Q: The target is a MoaF-like domain-containing protein from Burkholderiales: MRADQSISNATQYPIGLAFDVTFKEFSVRLTVLASDRLRFDIAEGPFAKTEEVIVAVSLIRPGVFLVSWVEHSGATVVHVEDFSKGTLYSHATLPGGTFLRMEGAINLVN

The starting nanobody, numbered sequentially along its chain, is: DVQLQASGGGSVQAGGSLRLSCVASQNIFRNMFPGWYRQVPGSQRERVALIVGDHIEYAGSVEGRFTISRDNAKNSIYLQMNNLKPEDSAVYYCRASLNDEYWGQGTQVTVSS

Folding the sequences together gives this model.
């Protein structure tokens, strides 16, 4: 029985879940603290950063969530978190206008 | 099909300055993590400077002496290297990375004492 199959069909953002996203340049741990709160942790290296954010969440379809927030820096982030495919799309606009469109693999944390 | 072309290397005496340039064939530096790396024969490439979103990270050995900059209108990044030391001698590579990565061909910097 695979625990990730229930998340693949979830209709509510999975409160209490921690998952890792592997991008080319770094990995980030996302922890769903509440229906409207997320913490992200990049543990080491030049991208290291930890922040709790207030998120807006929309269900696109079972297992797929649109999640967005504004960071303390003023950066805006939009995720499409596709637990059914195990893929996360992250679009970030930074202060100064840098626009990043990243794609990463979702890995569930035990 | 994206290409990075690095230039500006050369020989200089210790204490001197050089400015490296890297031009991209497409406007990619505002949408990626651009940086400069260097390699001494027999060692792995080391990061020298990296533009990380809203800030810049420098290797501790070059901080205060090297400055990375970006000119989006010219599809270019630069590395201004001041107060050069013999230990700065290396091949310098520009890089841009996000989902994919691109490397320049490298430009040799040689600093004599």
């Amino acid at each position: 029985m695979r625990a990730d199959q229930s998340i693949s069909n979830a209709t509510q953002y999975p409160i209490g879940l921690a998952f890792d996203v592997t991008f080319k340049e770094f990995s980030v741990r996302l922890t769903v603290l509440a229906s409207d709160r997320l913490r992200f942790d990049i543990a080491e290296g030049p991208f290291a950063k930890t922040e709790e954010v207030i998120v807006a969440v929309s269900l696109i379809r079972p297992g797929v969530f649109l999640v967005s927030w504004v960071e303390h820096s003023g950066a805006t982030v939009v995720h499409v978190e596709d637990f059914s495919k195990g893929t996360l799309y992250s679009h970030a606009t930074l202060p100064g206008g840098t626009f990043l469109r990243m794609e990463g693999a979702i890995n569930l944390v035990n | 099909d994206v290409q990075l072309q690095a230039s500006g290397g050369g020989s200089v005496q210790a204490g001197g300055s050089l400015r490296l340039s890297c031009v991209a064939s497409q406007n990619i530096f505002r949408n990626m993590f651009p940086g400069w790396y260097r390699q001494v024969p027999g060692s792995q490439r080391e990061r020298v400077a990296l533009i990380v979103g809203d800030h810049i990270e420098y290797a501790g050995s070059v901080e205060g002496r090297f400055t990375i900059s970006r000119d989006n209108a010219k599809n270019s990044i630069y590395l201004q290297m001041n107060n050069l030391k013999p230990e700065d001698s290396a091949v310098y590579y520009c890089r841009a990375s996000l989902n994919d990565e691109y490397w320049g061909q490298g430009t040799q910097v040689t600093v004599s004492s």

A: Every structure and effect here is a prediction, and none rests on a binding measurement.

Q: What happens with the binder mutations valine 52 to isoleucine, serine 97 to threonine and asparagine 99 to isoleucine?

A: The design ranks far worse, with no reliable binding mode. In the parent sequence, CDR2's Val52 touches target Phe47, while in CDR3 Ser97 hydrogen-bonds to target Glu25 and Asn99 to the backbone of target Arg101 and Glu103. An isoleucine side chain cannot make Asn99's bonds, which may contribute.

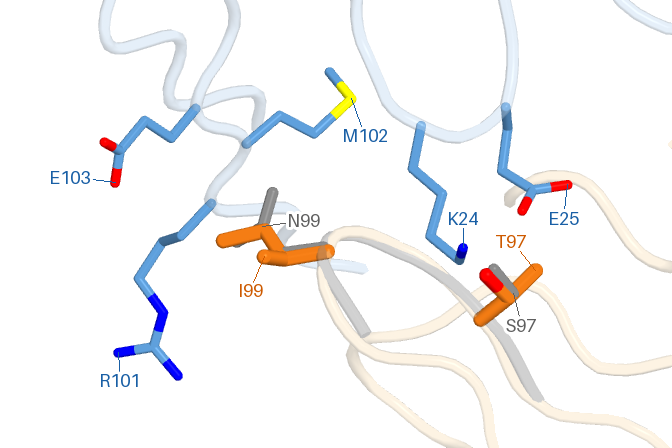
Asparagine 99 to isoleucine and serine 97 to threonine, overlaid on the earlier pose near target Glu25, Arg101 and Glu103, with old side chains gray, new ones orange and target residues blue. In every panel, a dashed line is a polar contact in that particular model; the text counts only contacts that most of the models share.

Q: And valine 52 to serine, asparagine 99 to aspartate and aspartate 100 to serine?

A: These are expected to reduce affinity sharply, and the pose becomes uncertain. Binder Asp100 only grazes target Lys24, so the likelier costs are a polar serine beside target Phe47 and an aspartate unable to donate Asn99's hydrogen bonds.

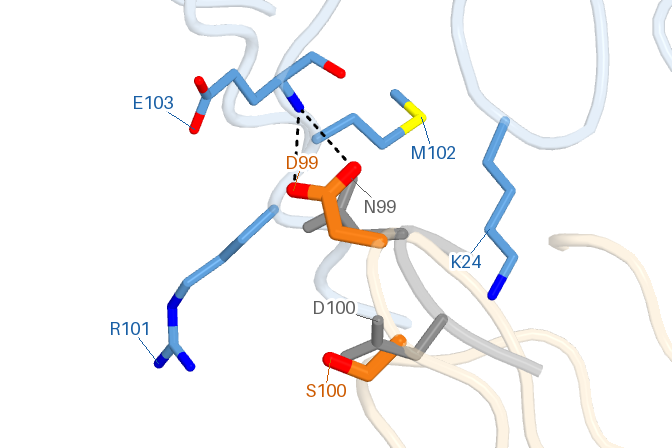
Asparagine 99 to aspartate and aspartate 100 to serine, with target Lys24, Arg101 and Glu103.

Q: What about arginine 30 to asparagine and leucine 98 to isoleucine?

A: This design ranks better and becomes the parent sequence. In CDR1, Asn30 keeps arginine's hydrogen bonds to the backbone of target Gly97 and Phe99, and adds bonding and packing with target Thr98. Ile98, like leucine, lies against target Leu100, Arg101 and Met102. Binder Phe33 also reaches target Met102, and binder Glu101 forms a salt bridge with target Lys24. Neither mutation can be credited alone.

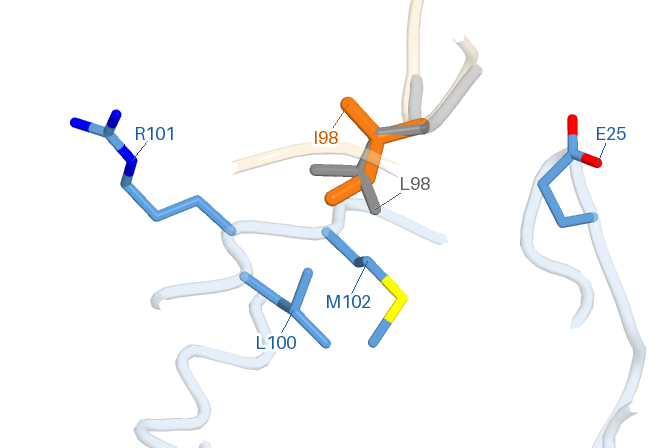
Leucine 98 to isoleucine, with target Leu100, Arg101 and Met102.

Q: How do phenylalanine 33 to methionine, glutamate 57 to tyrosine and glutamate 101 to aspartate fare?

A: They are predicted to be strongly deleterious, leaving no dependable pose. Phe33 sits among target Glu25, Phe26, Phe47, Leu100 and Met102, a mostly nonpolar patch that flexible methionine may fill less well. Tyrosine also adds bulk where Glu57 meets target Pro46, and the shorter aspartate may miss target Lys24.

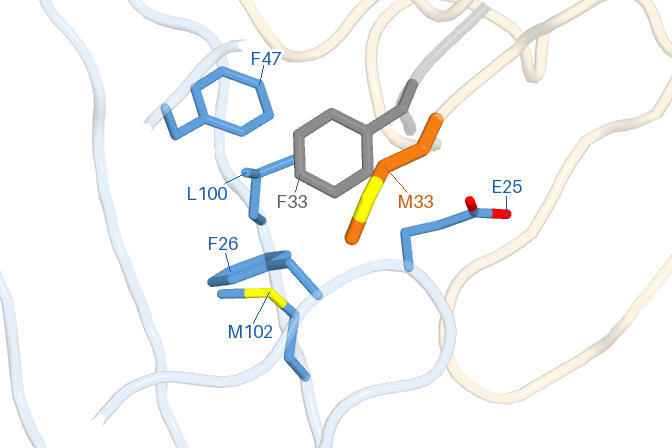
Phenylalanine 33 to methionine, with target Phe26, Phe47 and Leu100.

Q: Suppose phenylalanine 33 goes to serine and isoleucine 98 to arginine?

A: Predicted affinity falls steeply, and the binder's placement is unclear. Both original residues cover target Leu100 and Met102. Serine would leave a gap, while arginine would bring charge onto this greasy surface.

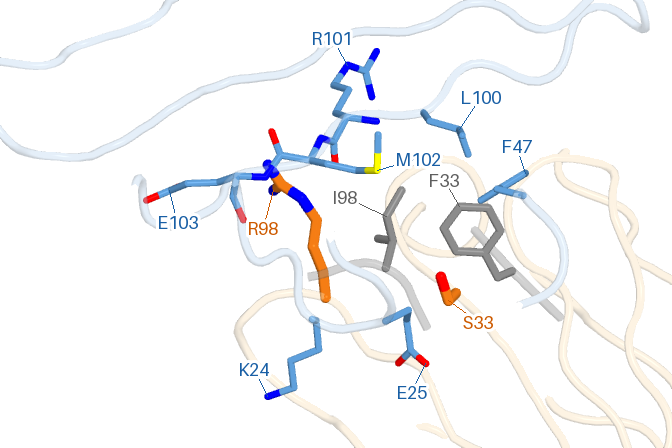
Isoleucine 98 to arginine and phenylalanine 33 to serine, with target Phe47, Leu100 and Met102.

Q: What of methionine 32 to tyrosine and glutamate 57 to arginine?

A: The pair is predicted to be neutral and is not kept. Either residue at 32 just brushes target Leu100. Arg57 meets target Glu44 in place of Pro46, and neighboring contacts are both gained and lost. Tolerance of a charge reversal suggests that position 57 is peripheral.

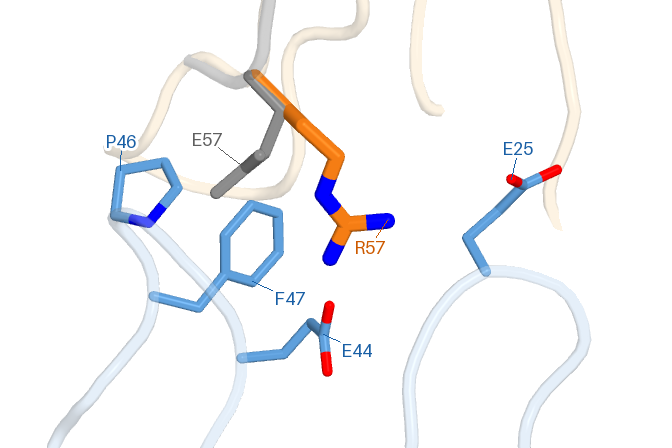
Glutamate 57 to arginine, with target Glu44 and Pro46 and the old binder overlaid on the new pose.

Q: Next, phenylalanine 33 to serine, leucine 50 to phenylalanine and histidine 55 to isoleucine?

A: The design ranks much worse and has no trustworthy pose. His55 hardly meets target Pro46, but Leu50 rests on target Pro46 and Phe47, where a ring could crowd. Losing Phe33's broad contact is again a plausible cause.

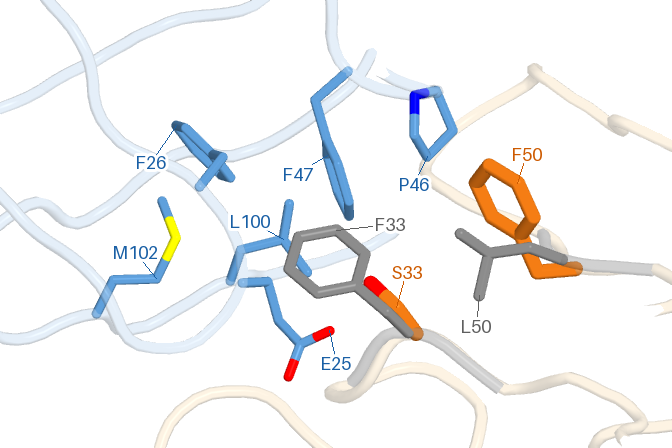
Phenylalanine 33 to serine and leucine 50 to phenylalanine, overlaid on the earlier pose near target Pro46, Phe47 and Leu100.

Q: What do asparagine 30 to tryptophan and serine 97 to threonine do?

A: A large drop in affinity is expected. Trp30 lies against target Thr98 and Phe99 but loses all of asparagine's hydrogen bonds, and binder Asn31 loses its bond to the target Phe99 backbone. Thr97 touches target Glu25 without serine's hydrogen bond. Packing seems a poor substitute for these polar links.

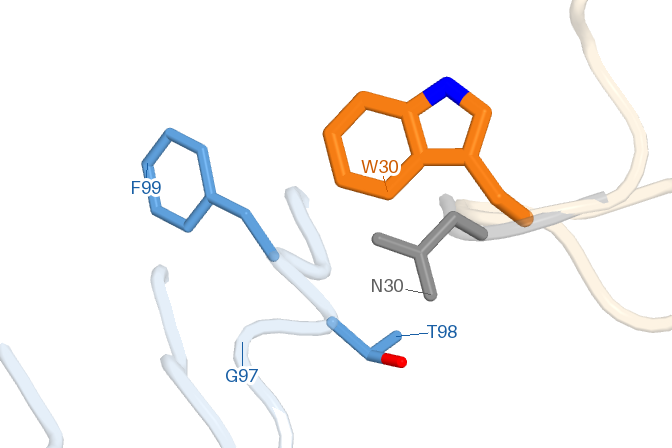
Asparagine 30 to tryptophan, with target Gly97, Thr98 and Phe99.

Q: And asparagine 30 to lysine, arginine 95 to lysine and asparagine 99 to lysine?

A: Together they rank far worse, with no settled pose. Both asparagines bond to the target backbone, and Arg95 forms a salt bridge with target Glu25. Lysine keeps arginine's charge but may not reproduce the geometry at these sites.

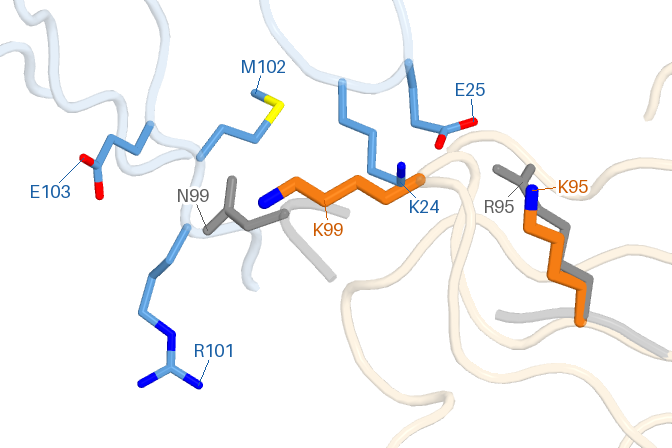
Asparagine 99 to lysine and arginine 95 to lysine, overlaid on the earlier pose near target Glu25, Arg101 and Glu103.

Q: How about phenylalanine 33 to methionine, histidine 55 to leucine and isoleucine 98 to glutamate?

A: The prediction is strongly deleterious, and no convincing complex emerges. His55 has little contact to lose. Removing Phe33's ring and placing a carboxylate by target Leu100 and Met102 probably matter more.

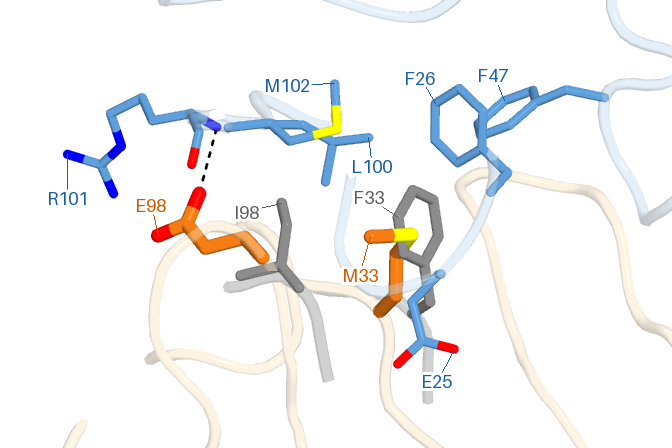
Phenylalanine 33 to methionine and isoleucine 98 to glutamate, with target Phe47, Leu100 and Met102.

Q: What follows from isoleucine 98 to valine and aspartate 100 to glutamate?

A: Expected affinity is about unchanged, so the parent sequence stays. The smaller Val98 only skims target Leu100, Arg101 and Met102, and Glu100 loses aspartate's faint contact with target Lys24. Binder Asp54 newly touches target Pro95. Position 98 apparently tolerates looser nonpolar packing.

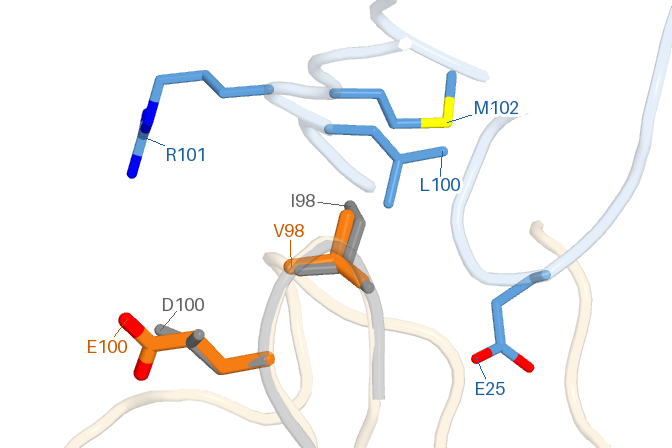
Isoleucine 98 to valine and aspartate 100 to glutamate, with target Leu100, Arg101 and Met102.

Q: And phenylalanine 33 to histidine with serine 97 to aspartate?

A: This ranks far worse, without a credible pose. Histidine offers the target's nonpolar patch a more polar ring, and aspartate would replace Ser97's hydrogen bond with a like charge beside target Glu25. Either could be responsible.

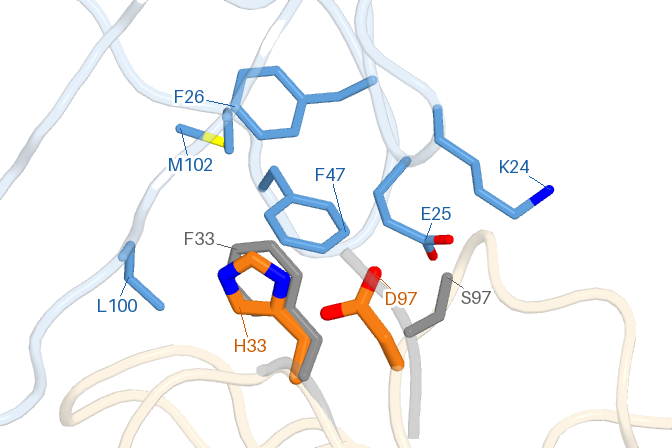
Phenylalanine 33 to histidine and serine 97 to aspartate, overlaid on the earlier pose near target Glu25, Phe26 and Phe47.

Q: What about asparagine 30 to glutamate and isoleucine 98 to glutamate?

A: They are expected to reduce affinity greatly, leaving the pose unresolved. Glutamate's side chain cannot donate a hydrogen bond to target Gly97, and at 98 it again puts charge against target Leu100 and Met102.

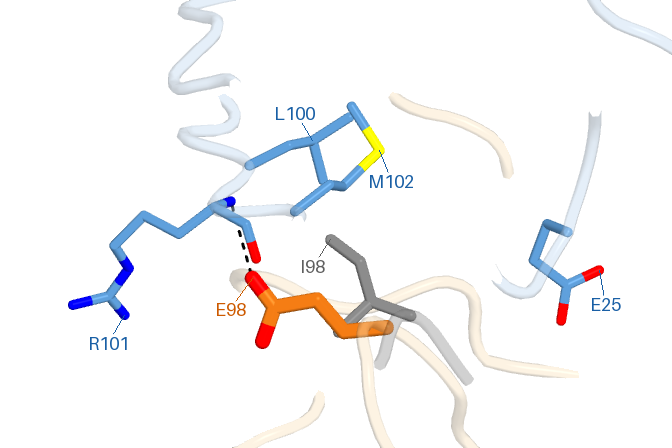
Isoleucine 98 to glutamate, with target Leu100, Arg101 and Met102.

Q: How do asparagine 30 to arginine, proline 34 to asparagine and histidine 55 to tyrosine compare?

A: They are expected to enhance affinity, and this design becomes the parent sequence. Where histidine grazed target Pro46, Tyr55 spreads over target Pro46, Phe47 and Leu94. Arg30 retains only a backbone hydrogen bond to target Thr98, and neither residue at 34 makes steady contact. Binder Asn31 gains packing on target Phe99, and Val52 on target Leu100. Added nonpolar contact may explain the gain, though no mutation is isolated.

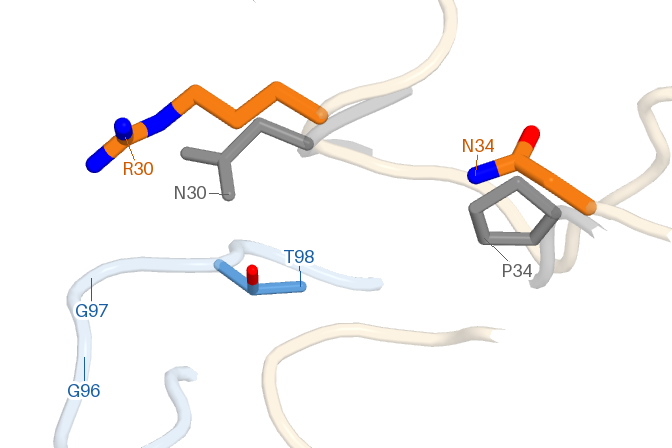
Asparagine 30 to arginine and proline 34 to asparagine, with target Gly96, Gly97 and Thr98.

Q: Then leucine 50 to arginine, arginine 95 to glycine and serine 97 to proline?

A: The design ranks much worse, and its binding mode is uncertain. Glycine and proline remove the two side chains that bond to target Glu25, proline may distort CDR3, and arginine brings charge to where Leu50 meets target Pro46.

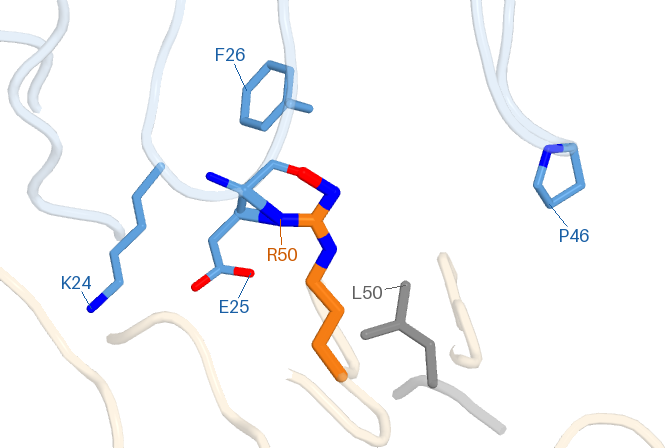
Leucine 50 to arginine, with target Glu25, Phe26 and Pro46.

Q: What about leucine 50 to glycine, valine 52 to isoleucine and tyrosine 55 to arginine?

A: These are predicted to be deleterious. Ile52 keeps valine's contacts, but Gly50 no longer reaches target Pro46. Arg55 retains target Pro46 and Phe47 while losing Leu94, and binder Phe33 loses target Leu100. Thinner nonpolar packing is a likely cause.

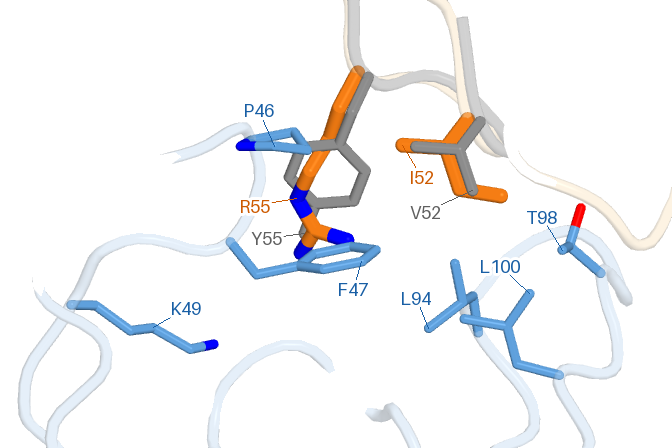
Valine 52 to isoleucine and tyrosine 55 to arginine, with target Pro46, Phe47 and Leu94.

Q: And methionine 32 to phenylalanine, tyrosine 55 to isoleucine and isoleucine 98 to leucine?

A: The design ranks about the same and is not adopted. Phe32, like methionine, scarcely meets target Leu100. Leu98 keeps target Leu100 and Met102 and adds Arg101. Ile55 holds target Pro46 and Phe47 without Leu94, suggesting that this last contact is dispensable.

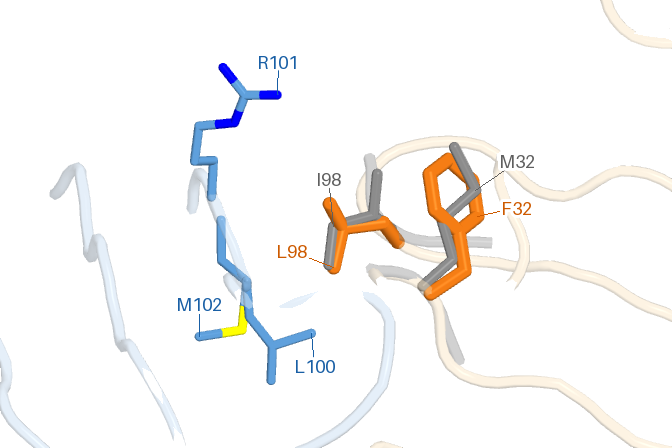
Isoleucine 98 to leucine and methionine 32 to phenylalanine, with target Leu100, Arg101 and Met102.

Q: Which design is best overall?

A: The one carrying proline 34 to asparagine, histidine 55 to tyrosine and leucine 98 to isoleucine, with Arg30 restored. It ranks far better than the start and has a confidently predicted interface: DVQLQASGGGSVQAGGSLRLSCVASQNIFRNMFNGWYRQVPGSQRERVALIVGDYIEYAGSVEGRFTISRDNAKNSIYLQMNNLKPEDSAVYYCRASINDEYWGQGTQVTVSS

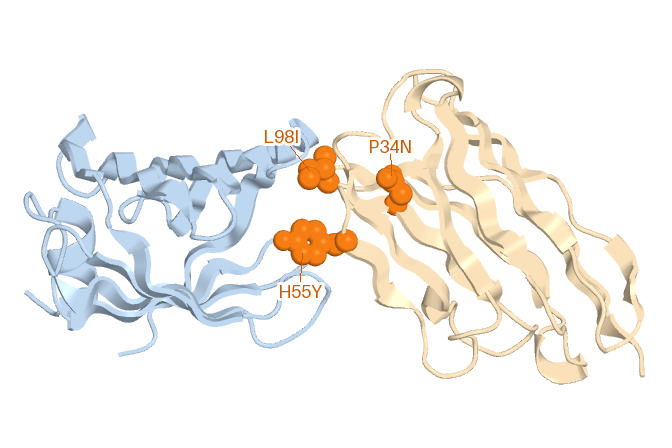
The final complex, with the target pale blue, the binder pale orange and side chains that differ from the start as orange spheres.

Q: What does this target want from a binder?

A: The predictions favor nonpolar cover for target Pro46, Phe47, Leu100 and Met102. That means phenylalanine at binder position 33, an aliphatic residue at 98, Leu50 and Val52, and tyrosine or perhaps isoleucine at 55. Around these, they favor hydrogen bonds: Arg95 and Ser97 to target Glu25, Asn31 and Asn99 to the target backbone, and arginine or asparagine at 30 near target Thr98. Binder positions 32, 57 and 100 appear more forgiving.

Designs that replace Phe33, Arg95, Ser97 or Asn99, or put charge at 98, all rank far worse. These mutations always come with others, so their individual costs are inferred, but the predictions favor avoiding them.